# Shaping an antibody against ubiquitin-related modifier 1

The target is ubiquitin-related modifier 1, a small ubiquitin-like protein. Its site combines hydrophobic strand surfaces, neighboring helices and loops, and the C-terminal tail.

Target: MSDAAKGAAGPTIPITIEFTGGLELLFGNERKHKVSLPASMEDGNPTNIAYLLPYLVDNLMQDQRKEMFIMEDNVRPGILVLINDADWELEGEEKYELQAGDNIVFVSTLHGG

Starting antibody Fv: VH: DVQLQESGPSLVKPSQTLSLTCSVTGDSITNGLWSWIRKFPGNRLEYMGYVIGPGVTFYNPSLKSRISITRDTSKNQYYLDLNSVTTEDTATYYCANMNFDYWGQGTLVTVSA VL: DIVLTQSPATLSVTPGNSVSLSCRASQSIIFLLHWYQQKSHESPRLLIKAASERVSGIPSRFSGSGSGTDFTLSINSVETEDFGMYFCQQSFQKPPTFGGGTKLEIK

Backbone model:
């Protein structure tokens, strides 16, 4: 693999994504995923969770049942989102600006627990 | 195999706090989500709330001002506190794991003067 | 809250016959509906998850179907060990909610 291809983009931020509570079924039964995202979106704004959600569907999801994860451009109402072990409600929800090394956890109770 | 066991008083007086312990073996309570559910006379089940690994909680809005779920990771136990109980809180109380495939045996708590 | 309405409340059946239990949701829950069995003095036991996925170890005579608002648990050729309470439960949104139950009893 050529190192030149790795260095063509602007700044990126590495983050860890975890799926649990049955959501991992949508993502190849793999709980942890490491991804590198652009630091800024095309509009120049810092990359946030609202950018992350469609990215996960388009690039990592291996199952066609996307309503188990996303409805109307946001997580399904029954999904808990943790940003570095804190409920995302405390961090600005989908508008939270991602930082290098962030750990984002999506938890569902697909069958009650 | 994961095992859960409820413990606590079987009789509580009105206006007091109902306090129960769930002891977990076979898994760490820092992994995943740990729930309390109760079953009323007449077979109605009510989901009460959970605590997830880092200590984040969810409480059923019907109980929000009265319920507290906490944990002690060193003892591998999590707890239910239900304040200001009435006779309508008489129920069998269960602890259960994330997927609800492991339940405790249940403990009947009677609220009576 | 999402209300789950189970019918019938009681179902009497002779062992060997087949039955269907209904669960209706007050709004679409897509397929995030789960079925439990509870026998006297026991804890609930998960049978079917996500409307139709039988849990490992559950006999093949149990099956689930449906989506949206209407769901069915079917028991083909009921055995004596199957008598007890059956509950449906949704995990589509918080709080999770349960149906009122169907009692399956010997005719």
């Amino acid at each position: 693999m050529s190192d030149a291809a790795k260095g063509a983009a602007g700044p990126t931020i590495p983050i860890t994504i975890e799926f649990t509570g049955g959501l991992e079924l949508l993502f190849g039964n793999e709980r942890k995923h490491k991804v590198s995202l652009p630091a800024s979106m095309e509009d120049g704004n810092p990359t946030n969770i609202a950018y992350l959600l469609p990215y996960l569907v388009d690039n990592l999801m291996q199952d066609q049942r996307k309503e188990m994860f996303i409805m109307e451009d946001n997580v399904r109402p029954g999904i808990l989102v943790l940003i570095n072990d804190a409920d995302w409600e405390l961090e600005g929800e989908e508008k939270y600006e991602l930082q290098a090394g962030d750990n984002i956890v999506f938890v569902s109770t697909l069958h009650g627990g | 195999d994961v095992q859960l066991q409820e413990s606590g008083p079987s009789l509580v007086k009105p206006s007091q706090t109902l306090s129960l312990t769930c002891s977990v073996t076979g898994d760490s309570i820092t992994n995943g989500l740990w729930s309390w559910i109760r079953k009323f006379p007449g077979n109605r089940l009510e989901y009460m709330g959970y605590v997830i690994g880092p200590g984040v909680t969810f409480y059923n809005p019907s109980l929000k001002s009265r319920i507290s779920i906490t944990r002690d990771t060193s003892k591998n136990q999590y707890y239910l506190d239900l304040n200001s109980v009435t006779t309508e809180d008489t129920a069998t109380y269960y602890c259960a794991n994330m997927n609800f495939d492991y339940w405790g045996q249940g403990t009947l708590v009677t609220v009576s003067a | 809250d999402i209300v789950l309405t189970q019918s019938p409340a009681t179902l009497s059946v002779t062992p060997g016959n087949s039955v269907s239990l209904s669960c209706r949701a007050s709004q679409s829950i897509i397929f995030l509906l789960h079925w439990y069995q509870q026998k006297s003095h026991e804890s609930p036991r998960l049978l079917i998850k996500a409307a139709s996925e039988r849990v490992s170890g559950i006999p093949s005579r149990f099956s689930g179907s449906g989506s949206g608002t209407d769901f069915t648990l079917s028991i083909n050729s009921v055995e004596t060990e199957d008598f007890g309470m059956y509950f449906c439960q949704q995990s589509f949104q918080k709080p999770p909610t349960f149906g009122g139950g169907t009692k399956l009893e010997i005719k």

Every structure here is predicted, and every outcome is computed from those structures rather than measured. Numbering is sequential along each chain. Antibody residues are marked VH or VL, and unmarked residues belong to the target. Each mutant is compared with the template, the best design so far.

## Phenylalanine in place of VH Val56, leucine in place of VH Met98, glutamine in place of VL His34

VH Val56 touches Leu82, VH Met98 grazes Gly21 and Thr109, and VL His34 meets His111. What does replacing them do?

Prediction: The mutant ranks higher and becomes the template. VH Phe56 covers Leu80 and Leu82, VH Leu98 contacts His111 and hydrogen-bonds to it through its backbone, and VL Gln34 retains His111. VH Asn99 loses its bond to His111. Fuller packing may help, but no replacement can be credited alone.

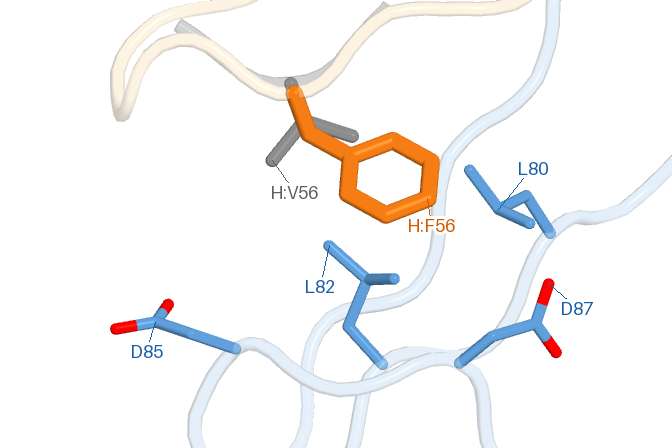
Phenylalanine (orange) in place of VH Val56 (gray) near target Leu80 and Leu82 (blue), with the old binder laid onto the new pose. Dashes in these pictures mark polar contacts in a single prediction; the text goes by what most predictions agree on, which may be fewer bonds.

## Leucine in place of VL Phe31

VL Phe31 rests against Arg65 and Met68. How does leucine compare?

Prediction: Predicted affinity falls, and the template stays. Leucine keeps Met68 but loses Arg65, suggesting that the ring's reach matters in this template.

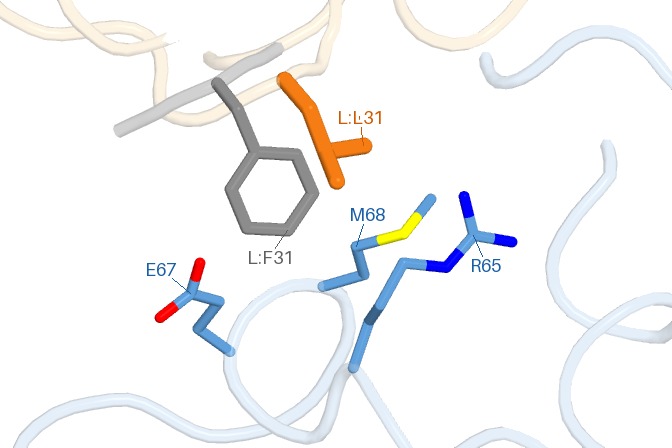
Leucine in place of VL Phe31, near Arg65, Glu67 and Met68.

## Aspartate in place of VH Gly32, valine in place of VL Ile30, histidine in place of VL Gln34

VH Gly32 grazes Thr20, VL Ile30 touches Glu67, and VL Gln34 meets His111. How does this combination fare?

Prediction: It ranks far lower and is dropped. No reliable binding arrangement emerges, so contacts cannot identify the cause.

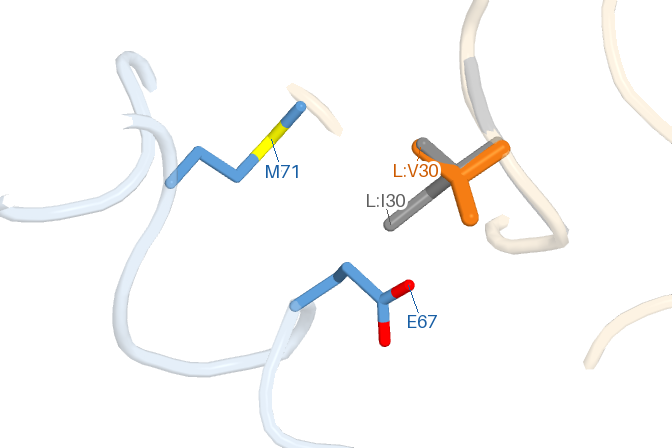
Valine in place of VL Ile30 near Glu67 and Met71, with the mutant laid onto the template's pose.

## Aspartate in place of VL Leu32

VL Leu32 lies against Met68, Arg76 and Leu110. What does a charge do here?

Prediction: The replacement is computed to be strongly unfavorable and is discarded. The complex cannot be modelled confidently, but burying a carboxylate beside methionine and leucine is probably costly, even with arginine nearby.

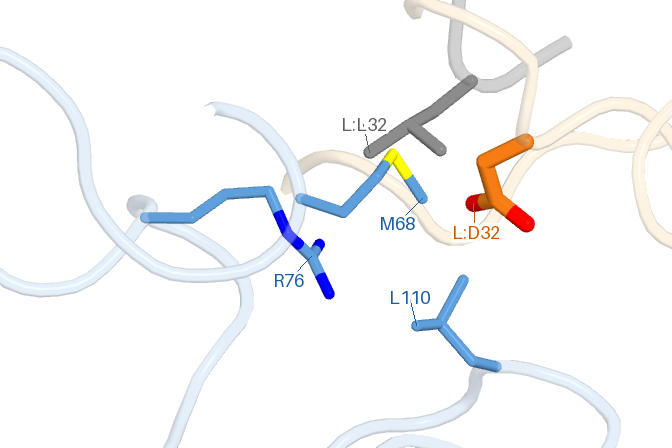
Aspartate in place of VL Leu32, near Met68, Arg76 and Leu110.

## Leucine in place of VL Pro95

VL Pro95, in CDR-L3, has no consistent target contact. Does replacing it matter?

Prediction: Predicted affinity rises, making this the template. Leucine also lacks consistent contact, while VH Phe58 now reaches Leu80. The effect may be indirect, through relaxing proline's backbone constraint.

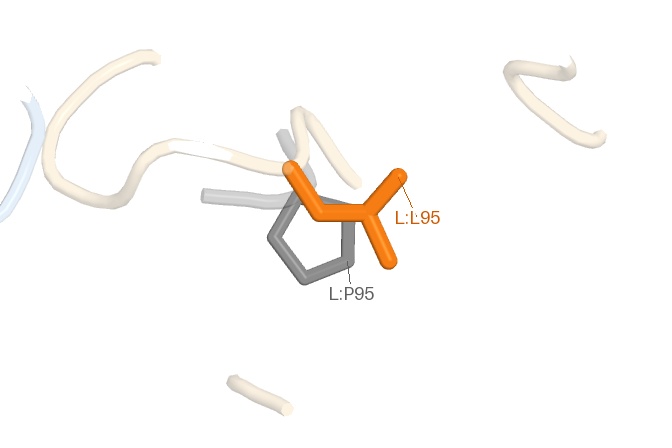
Leucine in place of VL Pro95, with no target residue close enough to draw.

## Serine in place of VH Gly32, leucine in place of VH Phe56, methionine in place of VL Phe31

VH Gly32 skims Thr20, VH Phe56 touches Leu82, and VL Phe31 meets Arg65 and Met68. What follows when all three change?

Prediction: The set is predicted to be harmless, ranking about level, and is not adopted. Each new residue keeps those contacts. Elsewhere, added packing on Leu82 and Asp85 may offset losses at Val107 and His111.

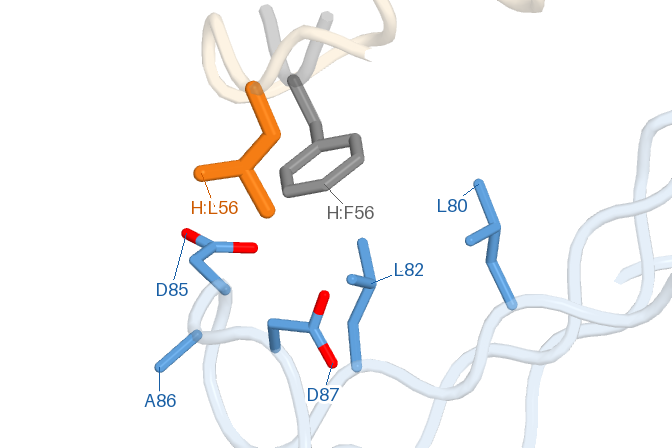
Leucine in place of VH Phe56, near Leu80, Leu82 and Asp85.

## Leucine in place of VL Phe31, with VL Leu95 present

VL Phe31 still touches Arg65 and Met68. How does leucine fare in this template?

Prediction: Predicted affinity is about unchanged, and the template stays. Leucine only brushes Arg65, Glu67 and Met68, so contacts do not explain why the earlier penalty disappears.

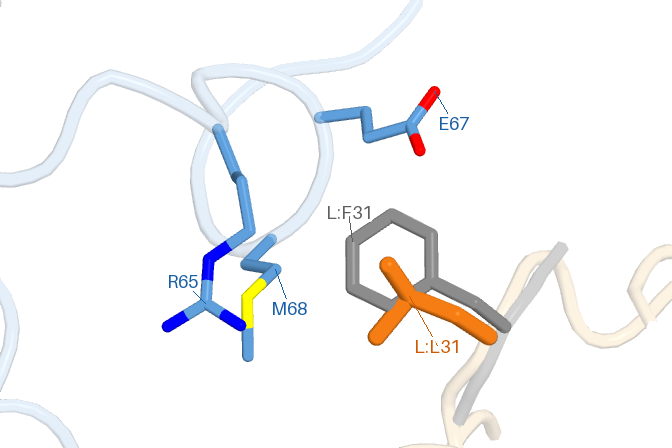
Leucine in place of VL Phe31, beside Arg65, Glu67 and Met68.

## Leucines in place of VL Phe31, VL Gln89 and VL Pro96

VL Phe31 contacts Arg65 and Met68, VL Gln89 grazes His111, and VL Pro96 touches Thr109. What do three leucines do?

Prediction: The mutant outperforms the template in silico and succeeds it. VL Leu31 keeps only Met68, while the other two preserve their predecessors' contacts. VH Leu98 gains Thr109, VH Phe100 gains Gly113 and VL Lys49 gains Gly112, although hydrogen bonds to His111 and Gly21 are lost. Together, the replacements may seat the target's tail better.

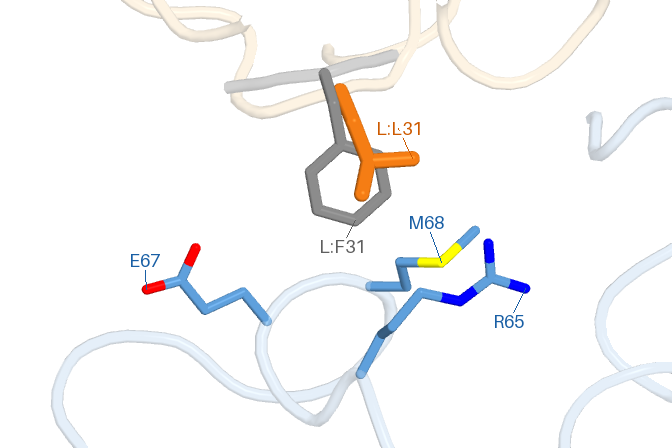
Leucine in place of VL Phe31, with Arg65, Glu67 and Met68.

## Arginine in place of VH Tyr50

VH Tyr50, in CDR-H2, leans on Val107. How does arginine compare?

Prediction: It is predicted to be very harmful and is dropped. Arginine finds no lasting contact, and its charge probably suits this hydrophobic strand poorly.

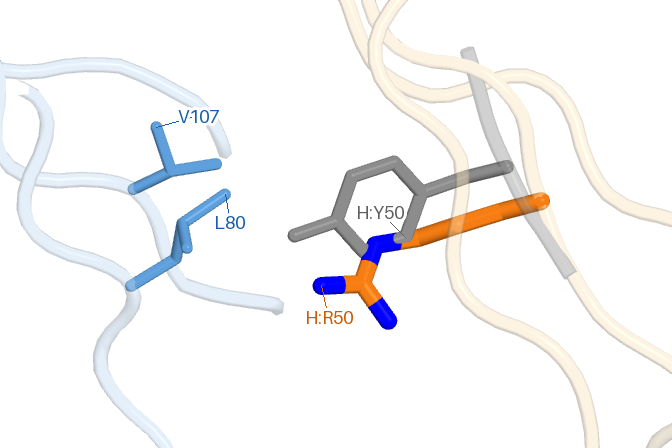
Arginine in place of VH Tyr50, near Leu80 and Val107.

## Leucine in place of VH Tyr50

What if a nonpolar side chain replaces the same tyrosine against Val107?

Prediction: The mutant ranks lower, so tyrosine stays. Leucine makes no stable contact, although VH Leu33 picks up Val107. Hydrophobicity without the ring's reach seems insufficient.

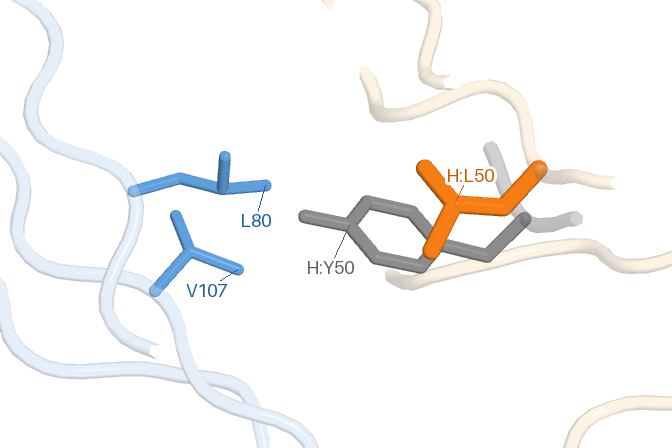
Leucine in place of VH Tyr50, near Leu80 and Val107.

## Asparagine in place of VH Tyr50, aspartate in place of VH Phe58, leucine in place of VL Ile30

VH Tyr50 touches Val107, VH Phe58 has no regular partner, and VL Ile30 meets Glu67. What is the joint effect?

Prediction: Predicted affinity falls sharply, and the template stands. Neither new VH residue holds a target contact, while VL Leu30 keeps Glu67. Losing the tyrosine probably contributes, given its single replacements.

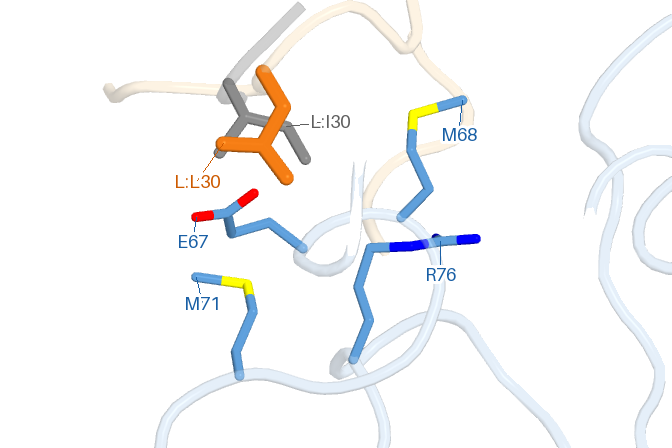
Leucine in place of VL Ile30, near Glu67, Met68, Met71 and Arg76.

## Isoleucine in place of VH Phe56

VH Phe56 now spans Leu80, Leu82 and Asp87. How does isoleucine perform?

Prediction: It underperforms in silico and is set aside. Isoleucine retains only Leu82, and nearby packing shifts, separating VH Tyr50 from Val107. Its branching close to the backbone may fit poorly.

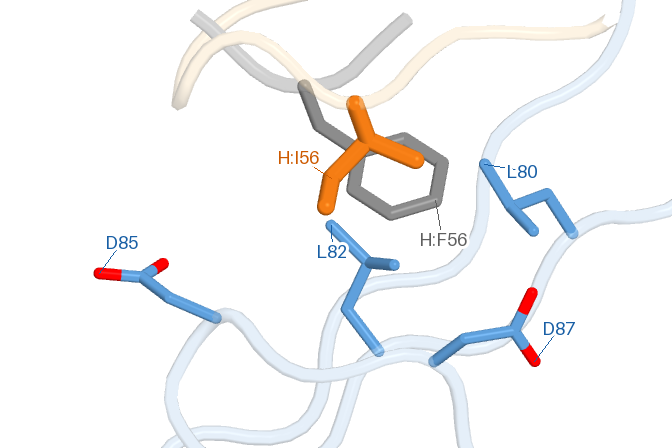
Isoleucine in place of VH Phe56, near Leu80, Leu82 and Asp87.

## Isoleucine in place of VH Asn31, histidine in place of VL Gln34, proline in place of VL Leu96

VH Asn31 touches Arg31, VL Gln34 hydrogen-bonds to His111, and VL Leu96 meets Thr109. Where does this mutant rank?

Prediction: It ranks lower and is not kept. VH Ile31 retains Arg31, but VL His34 touches His111 without the hydrogen bond, and VL Pro96 only skims Thr109. A looser hold on the tail may be responsible.

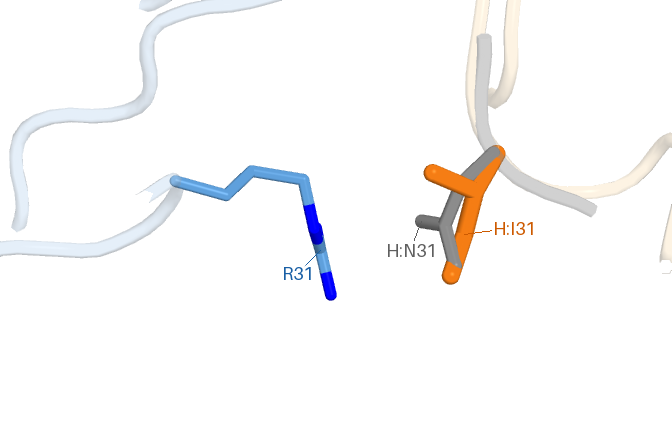
Isoleucine in place of VH Asn31, near target Arg31.

## Phenylalanine in place of VH Leu33, methionine in place of VH Phe100, arginine in place of VL Lys94

VH Leu33 touches Gly21, VH Phe100 meets Gly113, and VL Lys94 lies along Gly78 and Leu80. What do these replacements bring?

Prediction: They are computed to be strongly unfavorable and are discarded. VH Phe33 shifts to Val107, Ser108 and Thr109, VH Met100 loses Gly113, and VL Arg94 adds a salt bridge to Asp87. VH Tyr50 loses Val107, perhaps crowded out by the new ring.

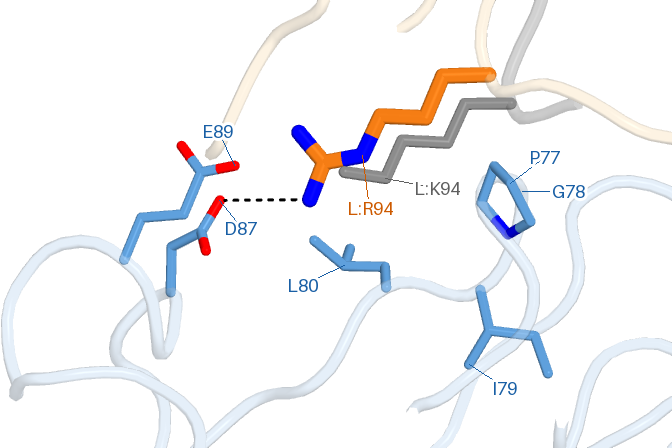
Arginine in place of VL Lys94, near Gly78, Leu80 and Asp87.

## Alanine in place of VH Phe56

What happens without the ring that covers Leu80, Leu82 and Asp87?

Prediction: Alanine is predicted to be harmless, ranking about level, and the template stays. It touches only Leu82, so isoleucine's penalty more likely reflects shape than the missing ring.

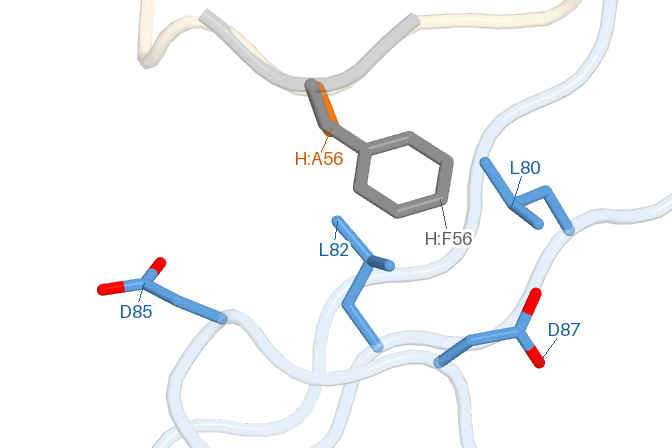
Alanine in place of VH Phe56, near Leu80, Leu82 and Asp87.

## Serine in place of VH Asn31, tyrosine in place of VH Gly32, histidine in place of VH Phe56

VH Asn31 meets Arg31, VH Gly32 grazes Thr20, and VH Phe56 covers Leu80, Leu82 and Asp87. How does this trio fare?

Prediction: The mutant underperforms in silico and is dropped. VH Ser31 hydrogen-bonds to Arg31, and VH Tyr32 brushes Thr20, Gly21 and Glu24. VH His56 touches Leu82 and Ala86 and bonds to the Asp85 backbone. The new bonds may not repay the cost of stripping water from polar groups.

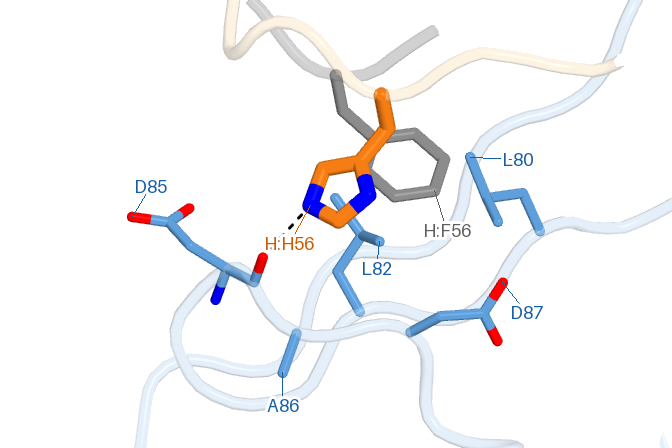
Histidine in place of VH Phe56, near Leu82, Asp85 and Ala86.

## The final design and what the target wants

The best design is the triple-leucine mutant, which ranks far higher than the start. It carries VH Phe56 and VH Leu98, with VL Gln34 and leucines at VL positions 31, 89, 95 and 96.

Final sequence: VH: DVQLQESGPSLVKPSQTLSLTCSVTGDSITNGLWSWIRKFPGNRLEYMGYVIGPGFTFYNPSLKSRISITRDTSKNQYYLDLNSVTTEDTATYYCANLNFDYWGQGTLVTVSA VL: DIVLTQSPATLSVTPGNSVSLSCRASQSIILLLQWYQQKSHESPRLLIKAASERVSGIPSRFSGSGSGTDFTLSINSVETEDFGMYFCLQSFQKLLTFGGGTKLEIK

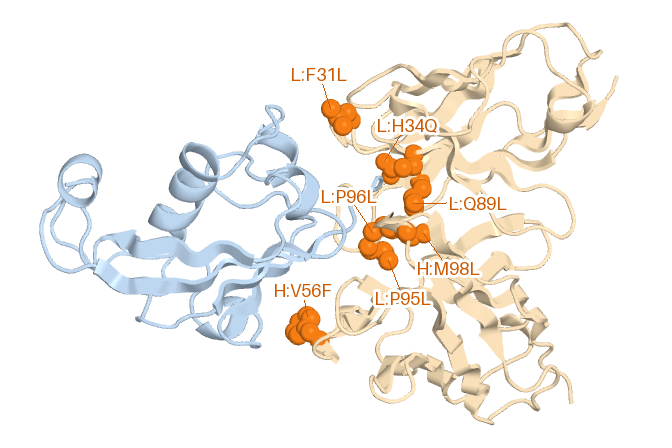
The final complex, with the target pale blue, the binder pale orange and side chains differing from the start as orange spheres.

The predictions favor enclosing the target's tail, with hydrogen bonds to His111 from VL Gln34 and VL Tyr36, backbone pairing from VH Asn99, and nonpolar packing from VH Leu98, VH Phe100 and VL Leu96. They also favor aromatic VH Tyr50 against Val107 and hydrophobic VL Leu32 against Met68. The VL Phe92 backbone bonds to Arg76 and Gly78 and the VL Glu53 salt bridge to Arg65 appear in both starting and final models, though neither position is varied.

Leucine is preferred to proline at VL position 95, and VH position 56 accepts phenylalanine or alanine better than isoleucine. The predictions argue against aspartate at VL position 32, against removing VH Tyr50, and against trading established packing for new polar contacts.